# Side-chain swaps in a minibinder against a Campylobacter uracil-DNA glycosylase

The binder covers a surface of short helices and loops, where aromatic rings lie among serines, glycines and charged side chains. This surface belongs to the target, a uracil-DNA glycosylase family protein from Campylobacter.

Target sequence: MRNSSKCVFTGFGDKNSKIMFVSLCKKDDYFEGASGKILENAINNGLNLEKDSVYISLLLRCEISYSDAKNPALKSSFELCRPYLLEEIRLIKPKIIITLGEQAFMHLYPNLLSKGGFSSIRGSILKDDGRFIMPTFSPEWISKNPSFEENFIDDLKKIKGVI

Starting binder, 67 residues: MIELNPAQKEVVDKMLENAKYELERRGLNPSDYSDKEIAREAVKVMIESGSDFVDDEIFKYIEELAQ

The predicted pose of the binder on its target:
């Protein structure tokens, strides 16, 4: 069940940042949960930055009755929320947008997917309309697949080469 | 066997490594397990993690290893 009066979540962090992360949705309160600690650790160790010096935004900004943000019934919720993310991008003008996980990438940049699939493009620095895009792992997926955490940090290290 | 590109092969290798890590986390020794048993653990982890990262070709490849 969608309730537009509950689409109140917004991005947060430094609104002057050159770096914007886009998460699929708010899960497990990612600033205080396991996923949030993984993201913060990657920002610290990959970028040598504090979490509040970047901007972090969301594709799905609504409180919803389903726990699974991958549910197809949420398609209209993504379309309803998408203009808010686009406005943040227009105002903040980040130099690079980092999409956290395949679903976040596919909702924003489906035409940038290569023939080799997401695994071939993950960690690559792409260009779209004068801006860099880097698809990478979601912190939630990393929490269940900890052997990939070093790869997540290494992806973020690549950003220094273009900022 | 499905043909993987180099990036997909790297992911497969890392997923098999992650499966060994999961066994170690449970107090088990990965060297006590066959390659097929390690692949089965990797399939279990993929199913539990969802499809947020893994290409269909990678999933099929690891499933074939698990047989």
């Amino acid at each position: 069940m969608r309730n537009s009066s509950k689409c109140v979540f917004t991005g947060f962090g430094d609104k002057n940042s050159k770096i914007m992360f886009v998460s699929l949705c708010k899960k497990d309160d990612y600033f205080e949960g396991a996923s949030g600690k993984i993201l913060e650790n990657a920002i610290n160790n990959g970028l040598n930055l504090e979490k509040d010096s970047v901007y972090i935004s969301l594709l799905l900004r609504c409180e919803i009755s389903y726990s699974d943000a991958k549910n197809p019934a949420l398609k209209s919720s993504f379309e309803l929320c998408r203009p808010y993310l686009l406005e943040e991008i227009r105002l903040i003008k980040p130099k690079i947008i980092i999409t956290l996980g395949e679903q976040a990438f596919m909702h924003l940049y489906p035409n940038l997917l290569s023939k080799g699939g997401f695994s071939s493009i993950r960690g690559s620095i792409l260009k779209d309309d004068g801006r860099f895009i880097m698809p990478t792992f979601s912190p939630e997926w990393i929490s269940k697949n900890p052997s990939f955490e070093e790869n997540f940090i290494d992806d973020l290290k690549k950003i220094k080469g273009v900022i | 066997m499905i043909e993987l590109n180099p990036a997909q092969k790297e992911v497969v290798d890392k997923m098999l490594e992650n499966a060994k890590y999961e066994l170690e986390r449970r107090g088990l020794n990965p060297s006590d397990y066959s390659d097929k048993e390690i692949a089965r653990e990797a399939v279990k982890v993929m199913i539990e993690s969802g499809s947020d990262f893994v290409d269909d070709e990678i999933f099929k490849y690891i499933e074939e290893l698990a047989q």

All structures and effects on binding here are computed, not measured in a laboratory. Each variant is made from, and compared with, the best design so far, called the parent sequence.

## A7G/N18T

Problem: What is predicted to happen to binding in the A7G/N18T variant?

Solution: It likely drops sharply, and no reliable complex emerges. In the parent's first helix, Ala7 rests on target Ser120, and Asn18 hydrogen-bonds to target Asn145 and Ser147. Glycine may loosen the helix, while threonine may fall short of asparagine's partners.

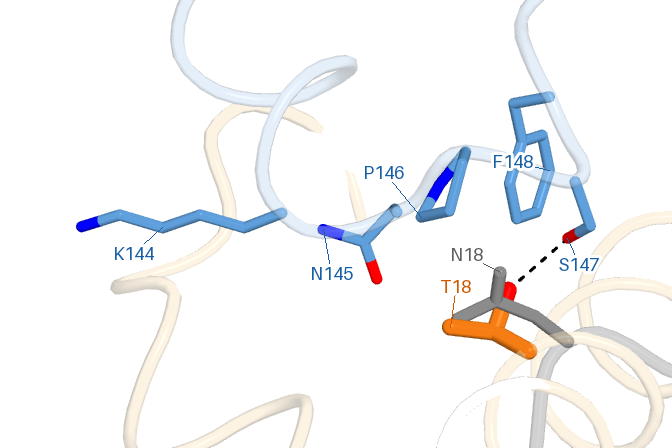
N18T, with the old side chain gray, the new one orange, and target residues including Asn145 and Ser147 blue. Here and below, any dashes link polar atoms that lie close in one sampled model; the description keeps to bonds found in a majority of the models.

## F53Q/D55S/I58L

Problem: How is the predicted binding of F53Q/D55S/I58L best characterised?

Solution: Impaired binding is expected, with the binder's placement uncertain. The parent's loop sets Phe53 against target Phe118, Phe137 and Trp141, and Asp55 hydrogen-bonds to the backbone of target Phe118 and Ser119. Losing either probably matters more than changing Ile58, which only grazes the target.

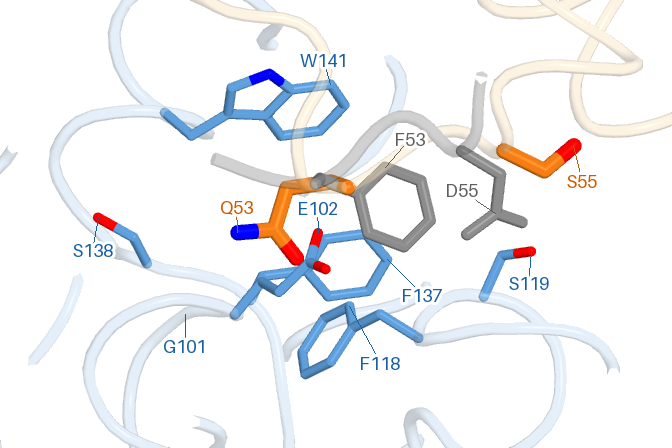
F53Q/D55S beside target Phe118, Ser119, Phe137 and Trp141.

## Q8N/N18L/D52R

Problem: Is Q8N/N18L/D52R predicted to bind more strongly than the parent sequence?

Solution: No, predicted binding weakens greatly, leaving no dependable arrangement. Binder Gln8 is peripheral, but leucine cannot reproduce the side-chain hydrogen bonds of Asn18. Arginine also reverses the charge where Asp52 bonds to target Ser138 and the backbone of Glu102 and Gln103.

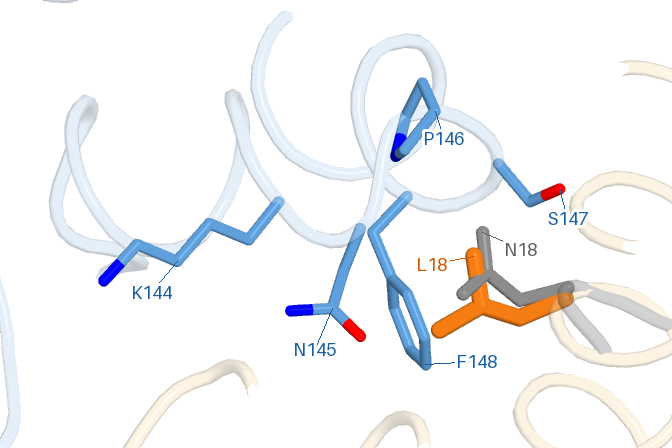
N18L near target Asn145 and Ser147, with the variant laid onto the earlier design's pose.

## V11I/D52Q/F53D

Problem: What does V11I/D52Q/F53D do to modelled binding?

Solution: It likely goes up, and this variant becomes the parent sequence. Ile11 presses against target Phe148, which the smaller valine only brushes. Gln52 shifts to target Lys70, while Asp53 takes over bonding to target Ser138 and the Glu102 backbone, still touching Phe137 and Trp141. The loop's aspartate effectively moves along one position, though no single swap can take the credit.

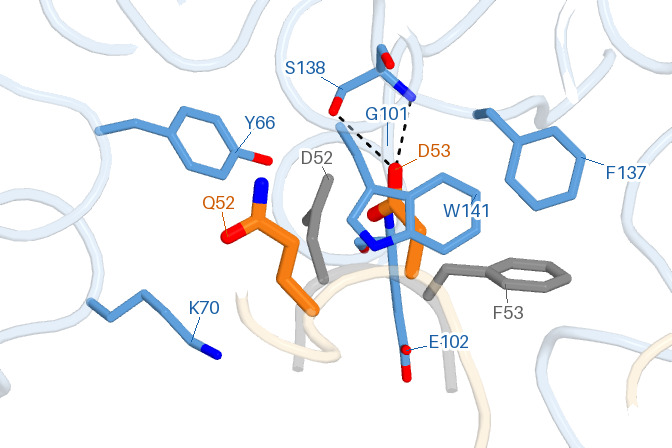
D52Q/F53D among target Lys70, Glu102, Ser138 and Trp141.

## Y21Q/V45I

Problem: What binding outcome is expected for Y21Q/V45I?

Solution: Improved binding is predicted, and both swaps carry forward. Where Tyr21 leans on target Pro146, Gln21 offers an amide that hydrogen-bonds to target Ser147. Ile45, in the binder's second helix, only skims target Lys144 and Asn145, while binder Asp55 gains packing against target Ser119.

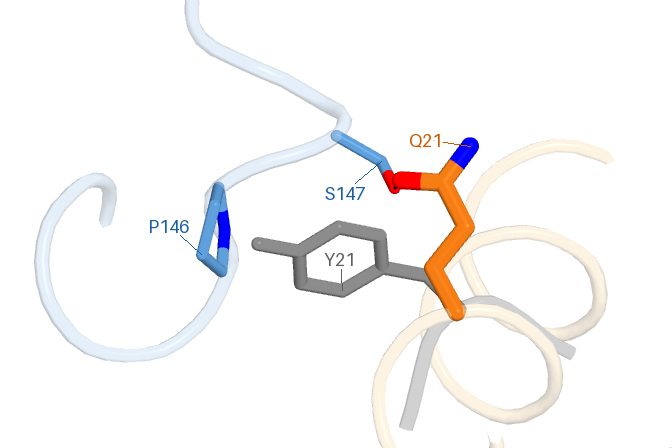
Y21Q beside target Pro146 and Ser147.

## M15Y/E17Q

Problem: Does M15Y/E17Q strengthen predicted binding?

Solution: No, it is predicted to be far weaker, without a settled binding position. The parent's flexible Met15 lies against target Phe148, whereas Glu17 hardly reaches target Ser147. A rigid tyrosine ring may crowd the aromatic patch.

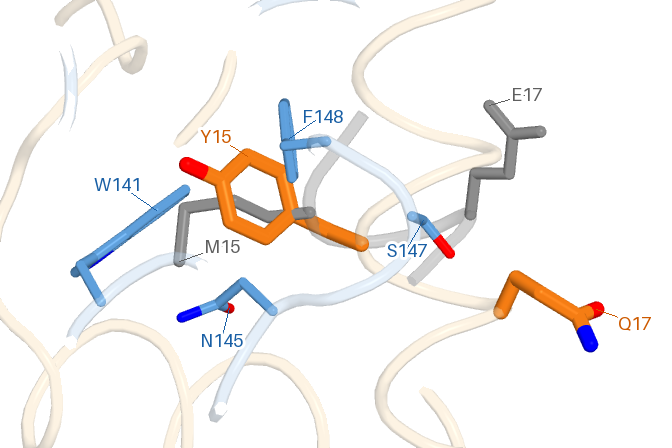
M15Y/E17Q near target Trp141, Ser147 and Phe148.

## N18D/I45G

Problem: What happens to computed binding with N18D/I45G?

Solution: It likely goes down. Asp18 still hydrogen-bonds to target Ser147 but no longer to Asn145, perhaps because a carboxylate cannot donate as an amide does. Gly45 may destabilise its helix. Binder Asn5, Lys14 and Gln21 also lose hydrogen bonds, and a new salt bridge from binder Glu48 to target Lys144 does not appear to compensate.

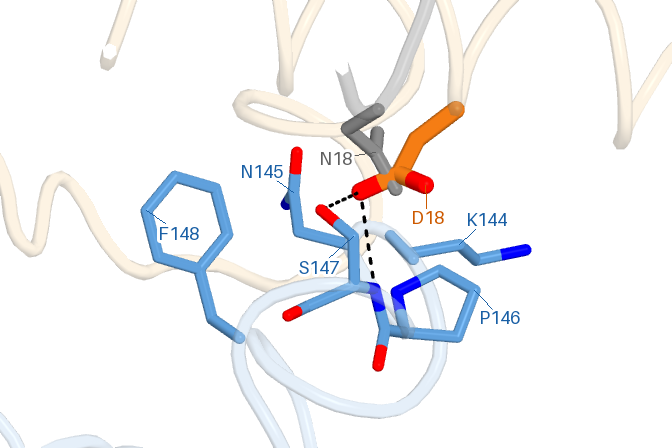
N18D beside target Asn145, Pro146 and Ser147.

## M15V/D53G

Problem: How is the expected binding of M15V/D53G best described?

Solution: Impaired binding is predicted. Val15 still meets target Phe148, but Gly53 gives up the hydrogen bonds to target Ser138 and the Glu102 backbone. That missing anchor is a plausible cause, although the valine may contribute.

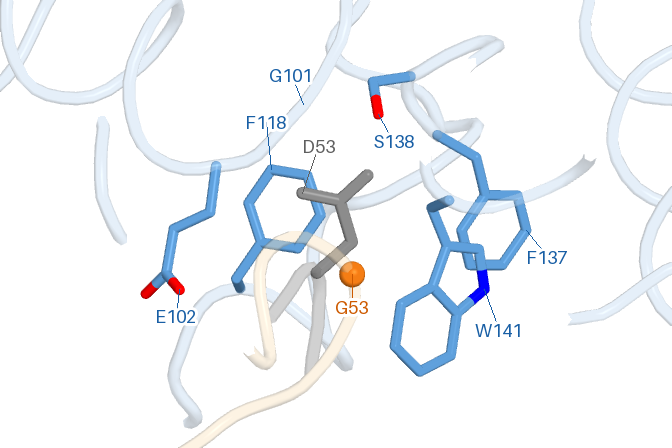
D53G facing target Glu102, Ser138 and Trp141.

## I11E/M15Y/V54I

Problem: Is I11E/M15Y/V54I expected to bind more tightly than the parent sequence?

Solution: No, modelled binding weakens severely, and the binder cannot be placed reliably. In the parent, Ile11 and Met15 cover target Phe148, and Val54 touches target Trp141. Adding charge and bulk probably disrupts this nonpolar contact.

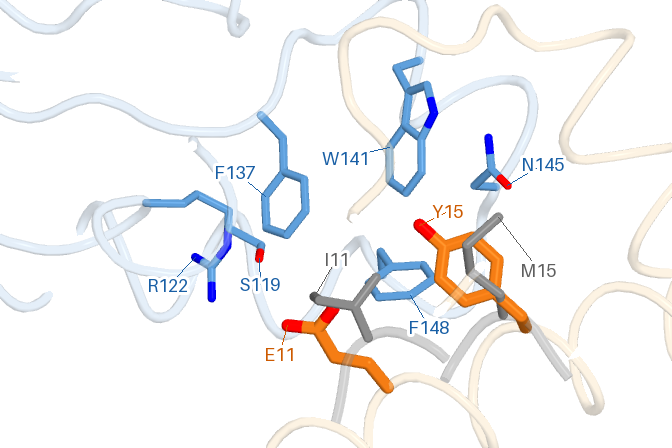
I11E/M15Y near target Phe137, Trp141 and Phe148.

## E24K/G50E

Problem: How does predicted binding respond to E24K/G50E?

Solution: It likely rises, giving a new parent sequence. The contacts do not explain why. Binder position 24 has no lasting target contact before or after, Glu50 approaches the similarly charged target Glu140, and Gln21 loses its bond to target Ser147.

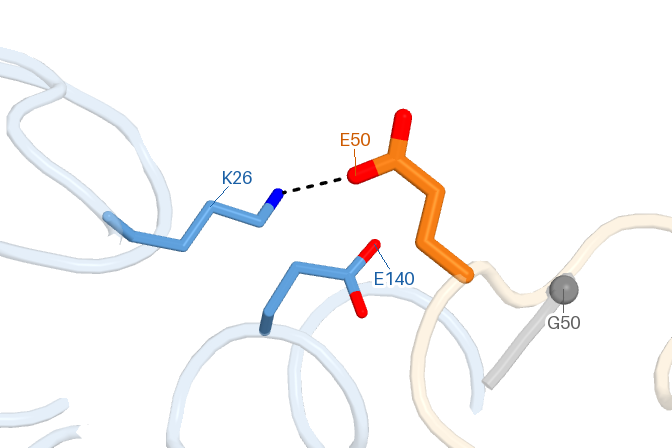
G50E with target Lys26 and Glu140.

## N18Q/L23I

Problem: What is the computed binding outcome of N18Q/L23I?

Solution: Impaired binding is expected. Gln18 keeps the bonds to target Asn145 and the Ser147 backbone but loses the one to that serine's side chain, suggesting that the longer amide fits less well. Binder position 23 stays off the interface, while Arg25 and Ser49 lose their packing against target Pro146 and Lys144, respectively.

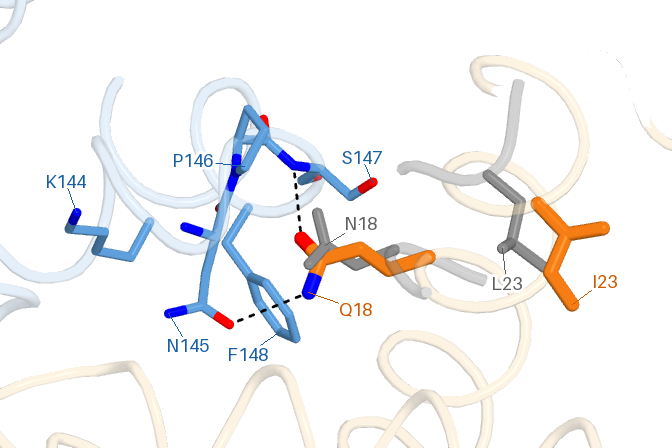
N18Q/L23I with target Asn145, Pro146 and Ser147.

## E48L/D53E

Problem: Does E48L/D53E bring about stronger predicted binding?

Solution: No, it is predicted to weaken greatly. Glu53 retains most of aspartate's contacts but loses the bond to the backbone of target Ser138. Leu48 gives up a faint contact with target Lys144, and binder Asn5 loses its bonds to target Gly116 and Ser120. The longer acid may displace the binder despite carrying the same charge.

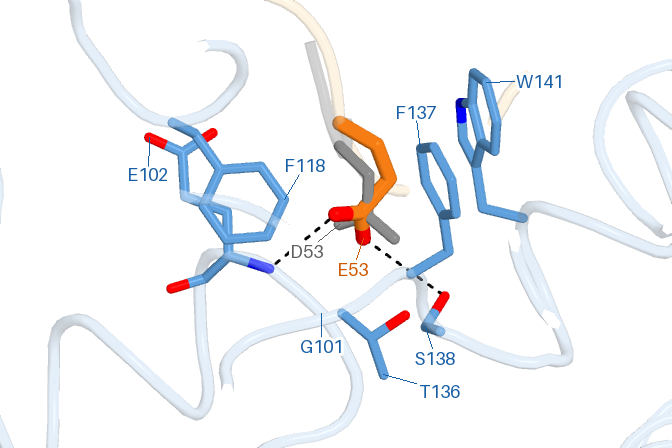
D53E beside target Glu102, Ser138 and Trp141.

## I45R/M46H

Problem: What happens to modelled binding in the I45R/M46H variant?

Solution: It likely goes up, and both swaps join the parent sequence. These second-helix positions make little or no target contact beforehand. Now the long Arg45 hydrogen-bonds to the backbone of target Lys144, and His46 to target Trp141, apparently widening the interface. Binder Ala7, Lys14 and Glu22 also gain packing.

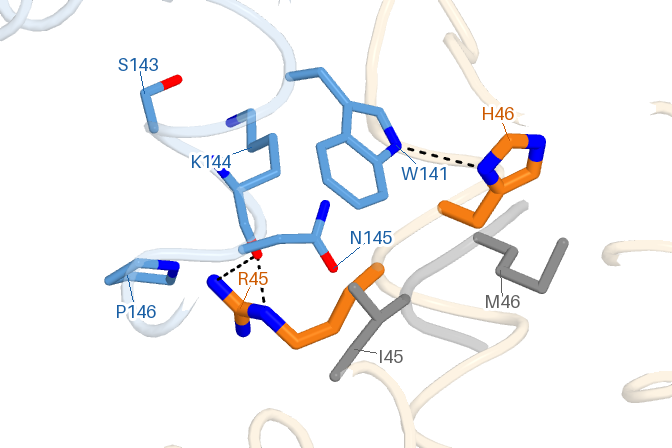
I45R/M46H beside target Trp141 and Lys144.

## E22D/E50D

Problem: How is the modelled binding of E22D/E50D best characterised?

Solution: Heavily impaired binding is predicted, with no trustworthy complex. In the parent, Glu22 rests on target Pro146, while Glu50 now forms a salt bridge with target Lys27 and bonds through its backbone to target Glu140. Both swaps preserve charge but shorten the side chain, so reach may matter.

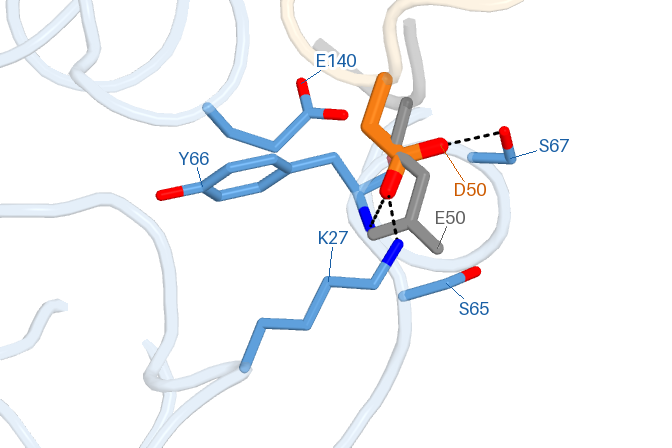
E50D near target Lys27 and Glu140.

## R45Q/D53V

Problem: Is stronger binding predicted for R45Q/D53V?

Solution: No, far weaker binding is expected. Gln45 loses the bond to the backbone of target Lys144, and nonpolar Val53 cannot replace aspartate's bond to the backbone of target Glu102. Binder Lys14 also lets go of target Ser147 and Glu150, suggesting a disturbance across the interface.

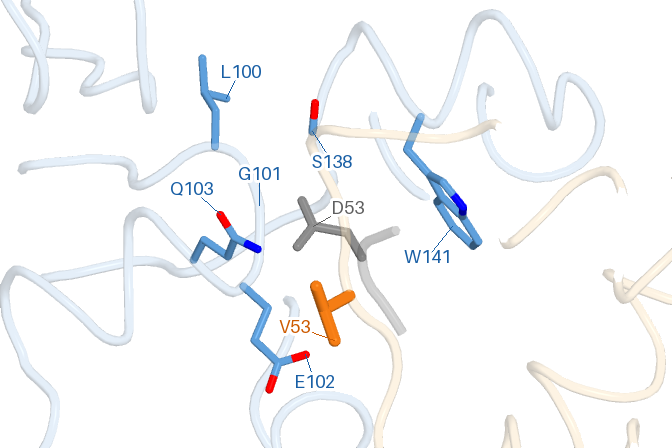
D53V facing target Gly101, Glu102 and Trp141.

## N18Q/R45Y

Problem: What does N18Q/R45Y do to computed binding?

Solution: It likely falls steeply. Gln18 again misses the hydroxyl of target Ser147. Tyr45 keeps the bond to the backbone of target Lys144 but lacks arginine's charge. Losses elsewhere may contribute: binder Lys14 parts from target Glu150, and binder Met15 from target Trp141.

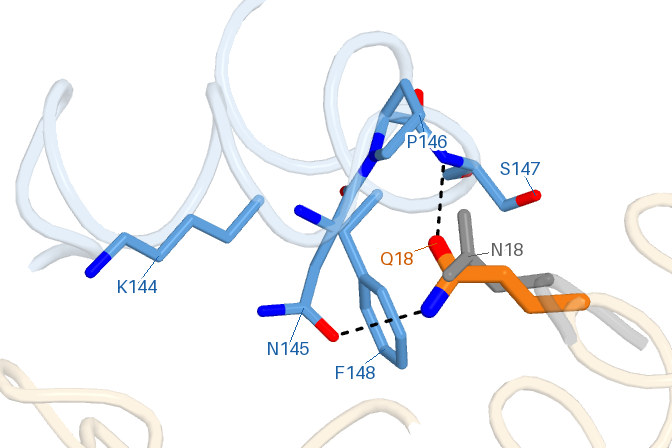
N18Q beside target Asn145 and Ser147.

## M15I/D55N

Problem: What binding outcome is predicted for M15I/D55N?

Solution: Greatly impaired binding is expected, and the docking is uncertain. Branched isoleucine may not fit against target Trp141 and Phe148 as Met15 does. Neutral asparagine may also be a poorer hydrogen-bond acceptor than Asp55 for the backbone of target Phe118 and Ser119.

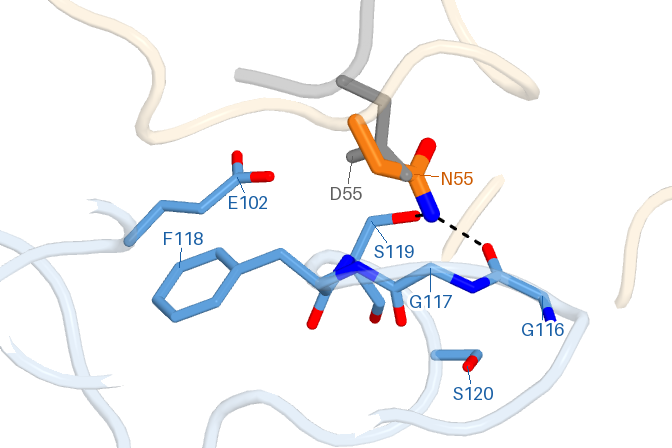
D55N beside target Phe118 and Ser119.

## The resulting design

The best design overall is the I45R/M46H variant, predicted to bind far better than the starting binder. Its accumulated swaps are V11I/Y21Q/E24K/V45R/M46H/G50E/D52Q/F53D.

Final sequence: MIELNPAQKEIVDKMLENAKQELKRRGLNPSDYSDKEIAREAVKRHIESESQDVDDEIFKYIEELAQ

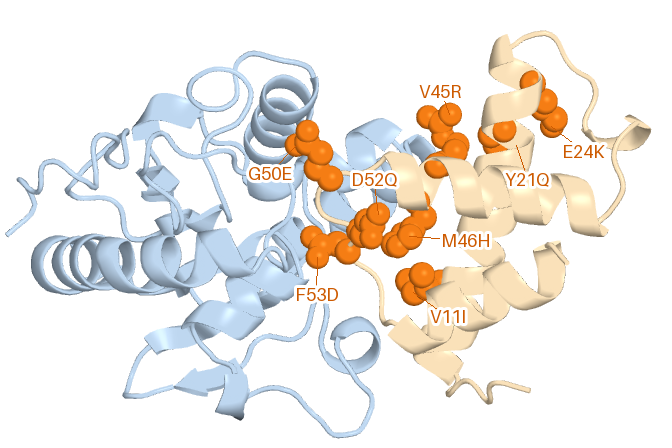
The whole final complex, with the target pale blue, the binder pale orange and the side chains that differ from the start as orange spheres.

## What this target wants

The predictions favor a nonpolar centre ringed by closely fitted hydrogen bonds, although the swaps always come in groups, so individual preferences are inferred. In the centre, binder Ile11, flexible Met15 and Val54 cover target Trp141 and Phe148.

Around it, short polar side chains are favored: Asn18 for target Asn145 and Ser147, Asp53 for the backbone of target Glu102, and Asp55 for target Phe118 and Ser119. Larger polar residues suit the rim, where binder Lys14 and Glu50 pair with target Glu150 and Lys27, and binder Arg45 and His46 bond to target Lys144 and Trp141.

The predictions argue against charge at binder position 11, rings or branching at 15, and replacing Asn18, Asp53 or Asp55. Even conservative swaps deserve caution, because this surface appears to select for side-chain length as well as charge.